This site on a DUF4440 domain-containing protein from Sphingomonadales posed a problem of mixed chemistry. Its greasy side chains lay among charged and polar groups, so a nanobody had to cover the former without burying the latter unpartnered. All structures and effects on binding described here were computed, not measured.

Target: MTQRAEIIASEERLRSAMLARDIAALDALLCDDALFIDQNGAQISKAADLAMHRSGRLEIASLDYAPDMLVRCYGEAAATCVTAEIRGTFDGAAFSGRFVYSRVWTRGPNGWRVAQAHCSAVPATG

Starting nanobody: EVQLVESGGGLVQAGGSLRLSCVASGIDSDDSFIAWYRQPPGNERDWVATIMRSMTLYADSVKGRFTVSRDNAKNTLYLQMNSLEPEDTATYYCWDLLSDIWGQGTLVTVSS

Computed backbone of the complex, before any changes:
């Protein structure tokens, strides 16, 4: 399997884990020091991210990626960029949105793991 | 100990705007999940918006009218509410996921 193909498969495993709220799979796909950076520059740790999923308050009903995910490989690291449409509930209240995910992956002993991620909302057209 | 203090509530006419603030203390890092909820009179608390994993999620009922922002230097979460309607009348609370602590709330009344 090419490195590009490995990264695409890793992205799919992450997507599936979020849909299933599979905490063990999420933990395995994230570096221990993984950082998530929000639109205000705040850092959100792996522990905080897993706590949100573990809480059960967030339920993702669908997470659909646009075709043509961008993948750039740099040996032991890779970068991905993909646009996603998300629907779900938070504490029973419906939400939906369109977002661009940008992630940095690094090769670990058991495969690729996310080292850093940024997610931005896609502005409405027009 | 985590403490959350909301402010900025008041009486506003339908179509108007308000900006609420949630000042957090006792949180030692940028690593906090703070969300906005609201409780209409005589009803349960409803989720309004959360900043999470570099994205902001909004309840569909407020999407396009409400905007959340954060000033980490001041440990403050903001809720900008535009195009307010009478059904937005509620006590607005902020909540911290990690500590499970709620603020005391700030009342927003939207008159028709």
């Amino acid at each position: 399997m090419t490195q590009r193909a490995e990264i695409i498969a890793s992205e799919e495993r992450l997507r599936s884990a979020m849909l299933a709220r599979d905490i063990a799979a999420l933990d395995a796909l994230l570096c221990d020091d993984a950082l998530f950076i929000d639109q205000n520059g705040a850092q959100i740790s792996k522990a905080a991210d897993l706590a949100m999923h573990r809480s059960g308050r967030l339920e993702i009903a669908s997470l659909d990626y646009a075709p043509d995910m961008l993948v750039r490989c740099y040996g032991e690291a890779a970068a991905t960029c993909v646009t996603a449409e998300i629907r779900g509930t938070f504490d029973g209240a419906a939400f939906s949105g369109r977002f661009v995910y940008s992630r940095v992956w690094t090769r670990g002993p058991n495969g690729w793991r996310v080292a850093q991620a940024h997610c931005s909302a896609v502005p409405a057209t027009g | 100990e985590v403490q959350l203090v909301e402010s900025g509530g008041g009486l506003v006419q339908a179509g108007g705007s308000l900006r609420l603030s949630c000042v957090a203390s006792g949180i030692d890092s940028d690593d906090s999940f703070i969300a906005w909820y609201r409780q209409p009179p005589g009803n349960e608390r409803d989720w309004v918006a959360t900043i999470m994993r570099s994205m902001t999620l909004y309840a569909d009922s407020v999407k396009g009218r409400f905007t959340v922002s954060r000033d980490n230097a001041k440990n403050t979460l903001y809720l900008q509410m535009n195009s307010l309607e009478p059904e937005d009348t509620a006590t607005y609370y902020c909540w911290d996921l990690l500590s499970d602590i709620w603020g005391q709330g700030t009342l927003v009344t939207v008159s028709s």

Numbering runs sequentially along each chain rather than by an antibody scheme. At the start, the binder's CDR2 lay across target strands and a helix, CDR1 and CDR3 touched that helix, and framework residues reached an aromatic patch. Each design was made from the best design so far and compared with it.

## Design 1: D30S

D30S in CDR1 scored about level with the starting design. The aspartate had only grazed target Q43, and serine just brushed Q43, I44 and S45, so the charge seemed to matter little. The swap was not kept.

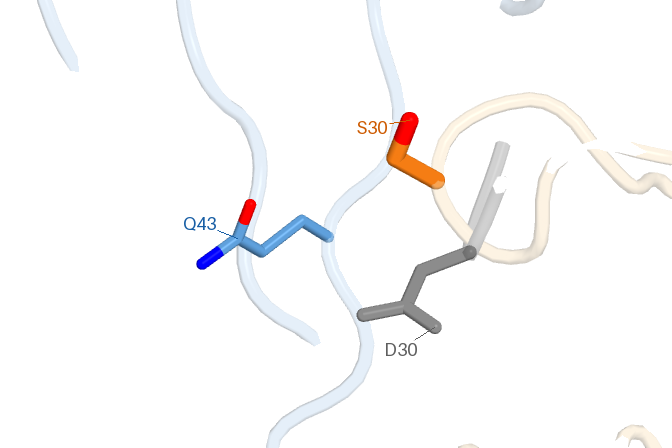
D30S beside target Q43, with the old side chain gray, the new one orange and target residues blue. Here and below, any dashes link polar atoms that lie close in one sampled model; some don't hold up in repeat predictions, and the text doesn't count them.

## Design 2: F33I

The CDR1 swap F33I was computed to be neutral and was dropped. Phenylalanine had rested against target I44, A48, D49 and M52. Isoleucine retained A48 and M52, while binder T50 picked up target F90. The aromatic ring appeared dispensable.

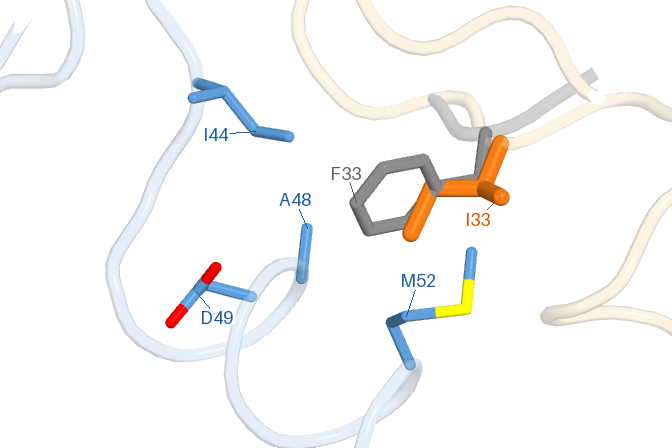
F33I with target I44, A48, D49 and M52.

## Design 3: D30N

D30N left the ranking essentially unchanged and was set aside. The neutral amide only skimmed target A42 and Q43, again suggesting a peripheral position.

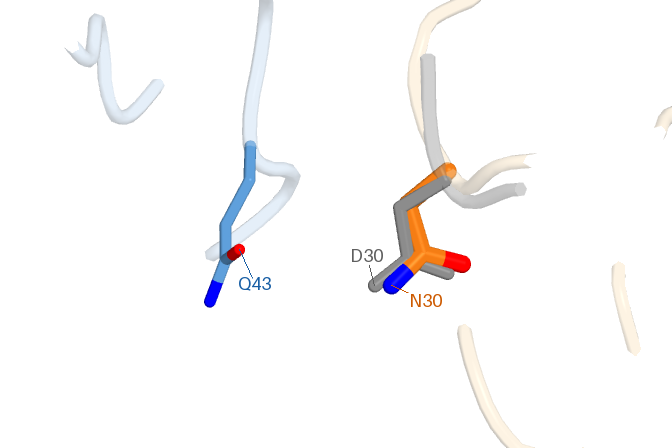
D30N next to target Q43.

## Design 4: Y58L

In CDR2, Y58L was predicted to make little difference to binding. Both side chains made only glancing contact with target A94 and F95. Binder K63 and N72 gained hydrogen bonds to target S96 and the N40 backbone, respectively, while binder T56 lost its bond to Q39. Tyrosine stayed.

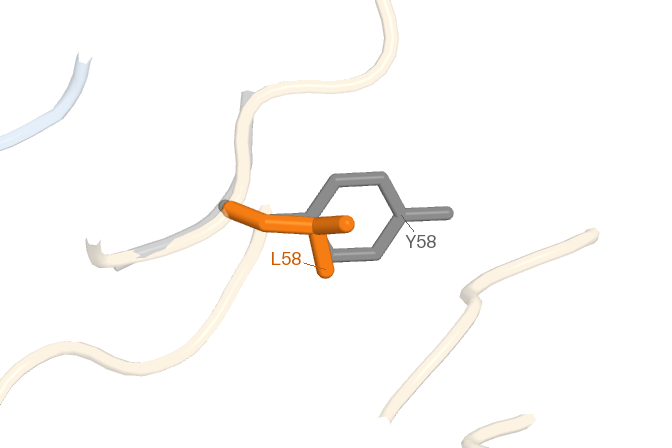
Y58L, with no target residue near enough to draw.

## Design 5: I51H, R53S, S54G and D100N

Together, I51H, R53S and S54G in CDR2 and D100N in CDR3 were predicted to boost binding. Isoleucine had simply leaned on target D38, whereas histidine also hydrogen-bonded to D38 and N40, a plausible match for that polar spot. S53 replaced arginine's salt bridge to target D49 with a hydrogen bond. G54 gave up serine's contacts with target H118 and C119, including a bond to the C119 backbone, and sat lightly near I37, D38 and C119. Position 100 went from grazing target R57 to no lasting contact.

Elsewhere, binder T50 gained target F90, and binder Y37 lost its bond to R57. No single swap could be credited, and all four were carried forward in the new best design so far.

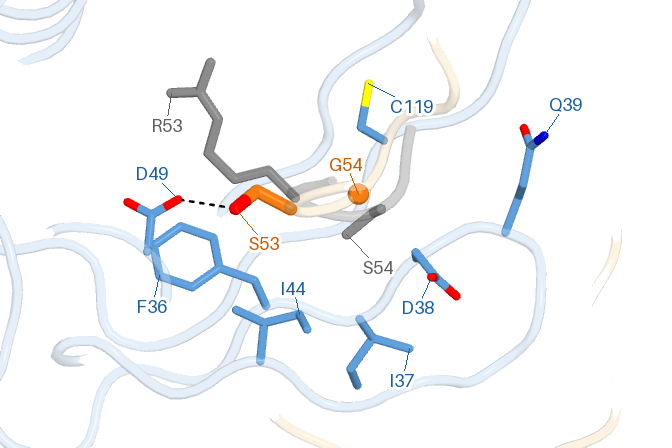
S54G and R53S among target F36, I37, D38, D49 and C119.

## Design 6: Y58E

Y58E ranked alongside the best design so far and was not adopted. Like tyrosine, glutamate hardly reached target A94 and F95, which may explain why a charge was tolerated.

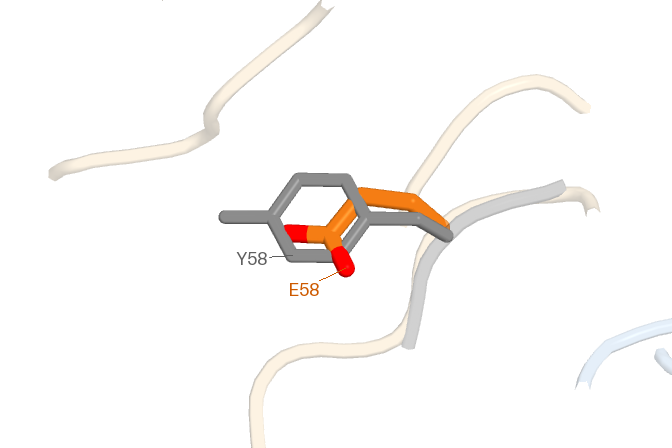
Y58E, with the target too distant to be drawn.

## Design 7: F33A

F33A scored above the best design so far and replaced it. Alanine only brushed target I44, A48 and M52, where the ring had been seated. However, binder Y37 recovered its hydrogen bond to target R57, binder H51 reached A42, and binder S53 gained a backbone hydrogen bond with D49, although binder D31 and R70 lost contact with A48 and N40. Removing bulk may have let the neighboring loop settle better.

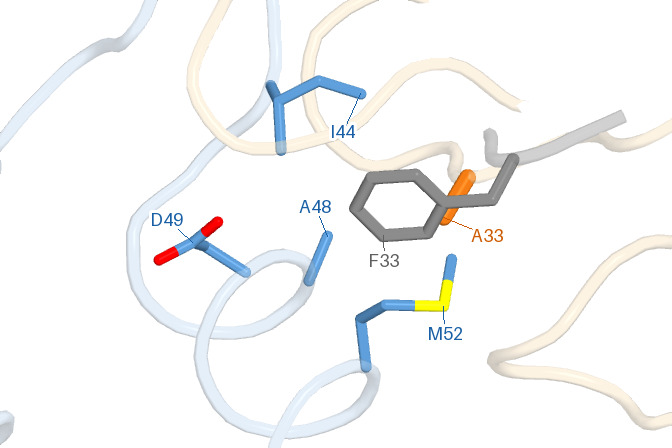
F33A facing target I44, A48, D49 and M52.

## Design 8: T50M, G54P, L57F and L97F

The combination of T50M, G54P and L57F in CDR2 with L97F in CDR3 was computed to be strongly unfavorable. Each new side chain touched more of the target: M50 added M52, F57 added I86, F97 added S55, and P54 pressed against F36, Y101, H118 and C119.

Yet binder S53 lost its backbone hydrogen bond with target D49 and turned toward A42, Q43 and I44, while binder Y37 no longer nestled against D91. The added bulk or proline's rigidity may have displaced CDR2, but the swaps could not be judged separately. All were discarded.

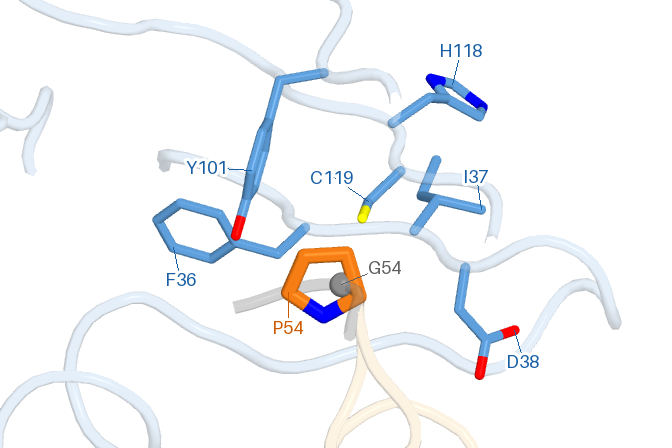
G54P amid target F36, Y101, H118 and C119.

## Design 9: Y58E

Tried again with A33 in place, Y58E had no clear predicted effect. Glutamate just skimmed target F95, and binder T56 gained contact with D38. Tyrosine was again retained.

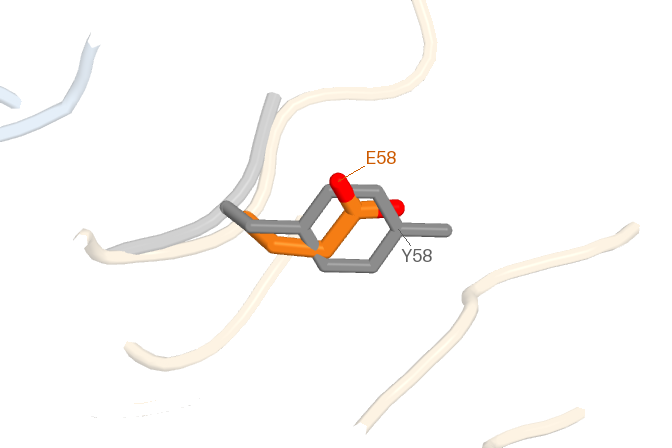
Y58E, with no target residue within drawing range.

## Design 10: T56S

The CDR2 swap T56S ranked far lower and was rejected. Both residues only grazed target D38 and F99, and binder R70 lost contact with A42, too little to explain the drop. Threonine's branched side chain may have helped hold the loop's shape.

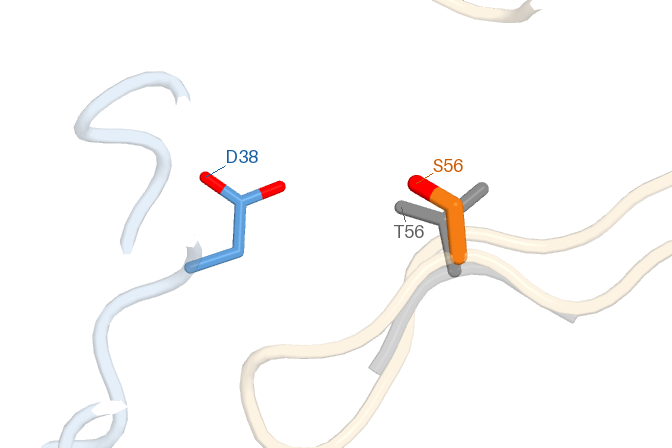
T56S near target D38.

## Design 11: S53Y

S53Y was predicted to diminish binding sharply. Serine had hydrogen-bonded to target D49 and made backbone hydrogen bonds with D49 and Y101. Tyrosine traded these for a bond to target H53 and contact with D49, H53 and L58, while binder M52 shifted from target H53 to F90. The ring apparently could not make up for the compact polar network, so serine remained.

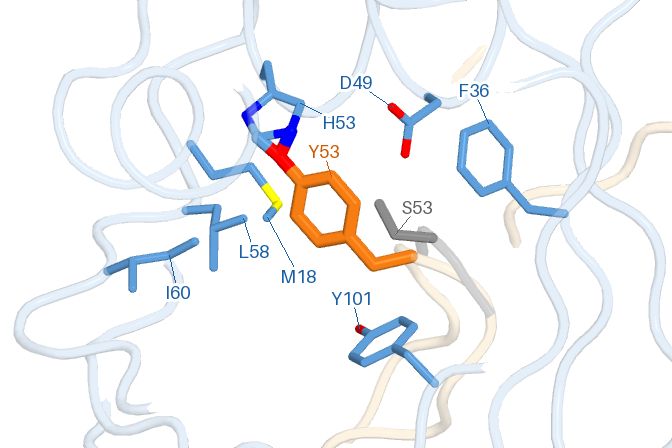
S53Y surrounded by target D49, H53, L58 and Y101.

## Design 12: D31T

D31T in CDR1 scored much the same as the best design so far and was not kept. Aspartate had hydrogen-bonded to target S45, and threonine rested against it with a backbone hydrogen bond. A polar link seemed sufficient, without the charge.

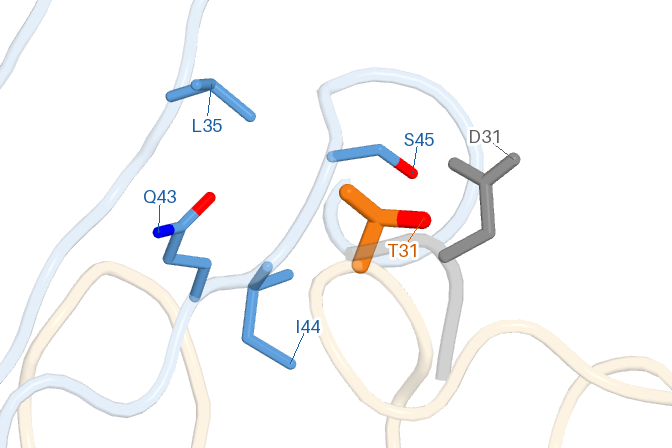
D31T alongside target Q43, I44 and S45.

## Design 13: S32T, H51R, G54R and W95N

With S32T in CDR1, H51R and G54R in CDR2 and W95N in CDR3, the design scored far below the best design so far. It could not be placed reliably on the target, so its contacts were unknown. Previously, binder H51 had bonded to target D38, binder W95 had lain against R57, and binder S32 and G54 had touched only lightly. Crowding by the arginines was possible, but no swap could be singled out, and none was kept.

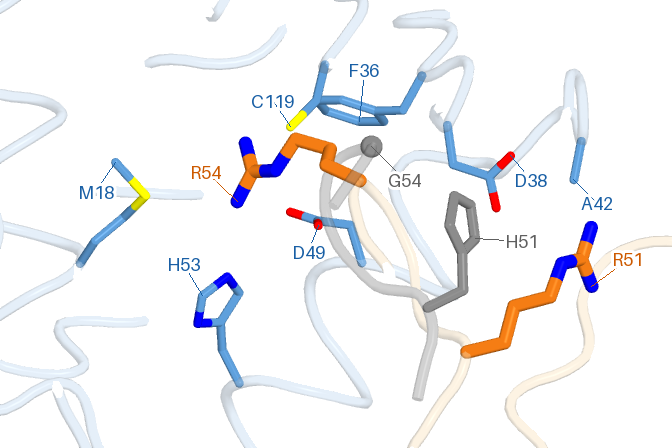
G54R and H51R with target F36, D38, A42 and D49.

## Design 14: G54R

On its own, G54R was computed to be highly unfavorable and was dropped. Where glycine had made little contact, arginine reached target M18, F36 and Y101 and formed a salt bridge with D49. Meanwhile, binder S53 lost its backbone hydrogen bond with D49, binder H51 left target I44, and binder M52 left target H53. The long side chain seemed to fit only by dislodging its neighbors.

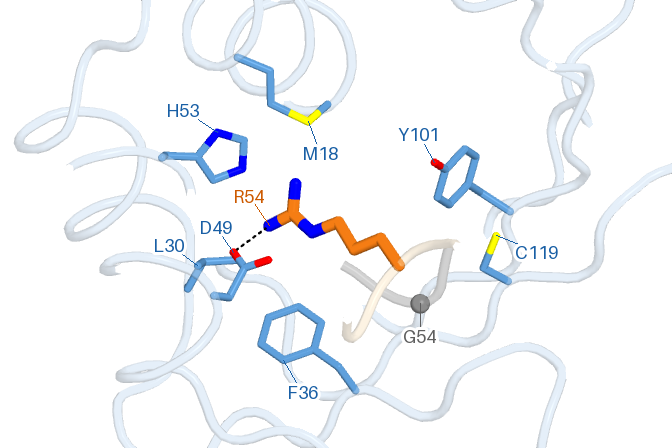
G54R among target M18, F36, D49 and Y101.

## Design 15: G54F

G54F ranked much lower, and glycine stayed. The ring met target F36, Y101 and A117, seemingly suitable hydrophobic partners, and binder D60 and K63 gained bonds to S96. But binder S53 lost its backbone hydrogen bond with target Y101, and binder M52 again parted from target H53. With arginine and phenylalanine both disruptive, size looked like the common problem.

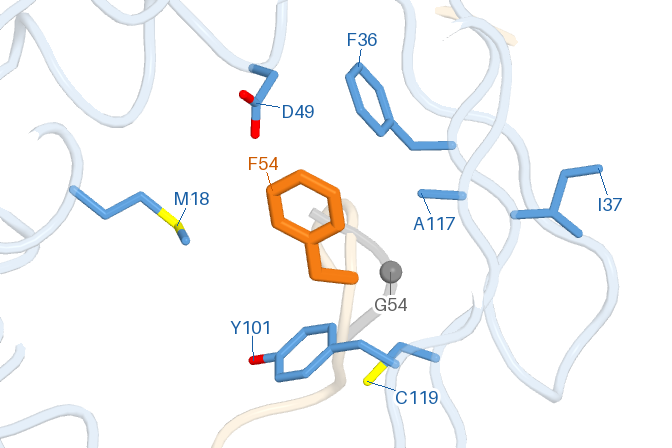
G54F against target F36, Y101 and A117.

## Design 16: Y58F

Y58F was predicted to boost binding and became the best design so far. Removing the hydroxyl left the same faint touch on target A94 and F95, so the contacts did not explain the gain.

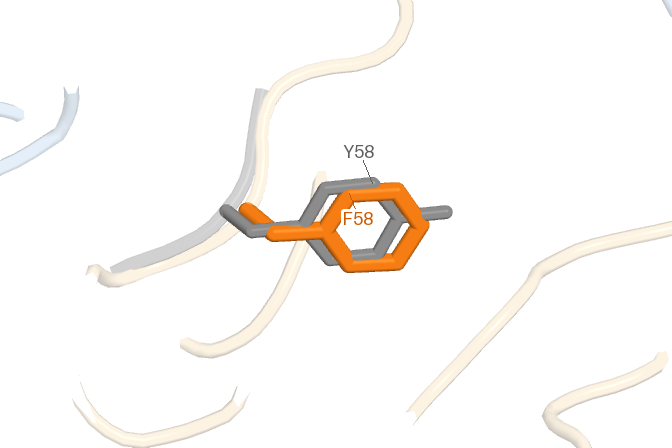
Y58F, with no target residue close enough to show.

## Design 17: A33F

The reversal A33F scored below the best design so far and was discarded. Alanine had brushed target I44 and A48, but the restored ring found no stable contact. Binder H51 gained a hydrogen bond to target D38 but lost A42, and binder S32 lost its backbone pairing with Q43. As in design 7, less bulk appeared to suit this position.

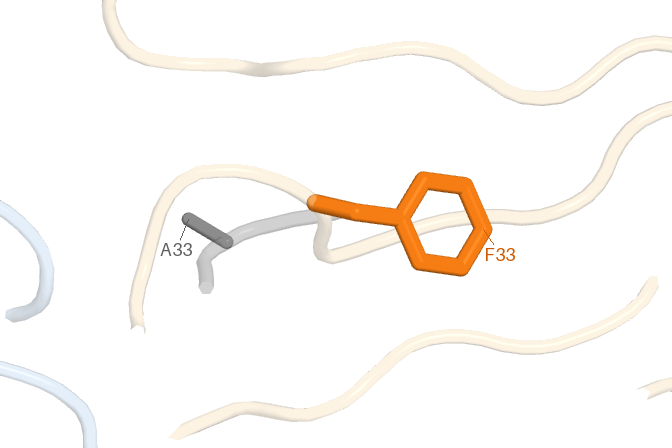
A33F, with the old binder laid onto the new pose and no target residue near enough to draw.

## What the predictions favor

Design 16 was the best overall, carrying F33A, I51H, R53S, S54G, Y58F and D100N. It ranked far higher than the start, and its interface was predicted with confidence.

Final nanobody: EVQLVESGGGLVQAGGSLRLSCVASGIDSDDSAIAWYRQPPGNERDWVATHMSGMTLFADSVKGRFTVSRDNAKNTLYLQMNSLEPEDTATYYCWDLLSNIWGQGTLVTVSS

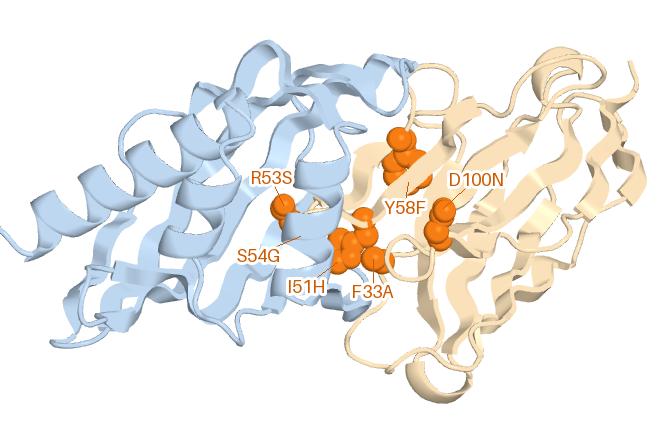
The final complex, with the target pale blue, the binder pale orange and the side chains that differ from the start as orange spheres.

The predictions favored a compact CDR2 with polar groups at its center. Binder H51 lay along target D38 and A42 to I44, S53 hydrogen-bonded with D49 and Y101, and T56 bonded to D38. Glycine suited position 54, and threonine did far better than serine at 56.

Hydrophobic side chains surrounded this center, though they were not tested singly. Binder W47, M55 and L57 shared the target's F90, F95 and F99 patch, while binder M52, L97 and L98 covered the helix. At the edges, binder D31 and S32 bonded to target S45 and Q43, Y37 to R57 and D91, and D60 and K63 to the backbone around A94 and S96.

Alanine was preferred at binder position 33 and phenylalanine at 58, while 30 tolerated small polar alternatives. Above all, the predictions argued against aromatic bulk at 33 and 53 and large side chains at 54, where even a new salt bridge did not offset the disturbance to neighboring contacts.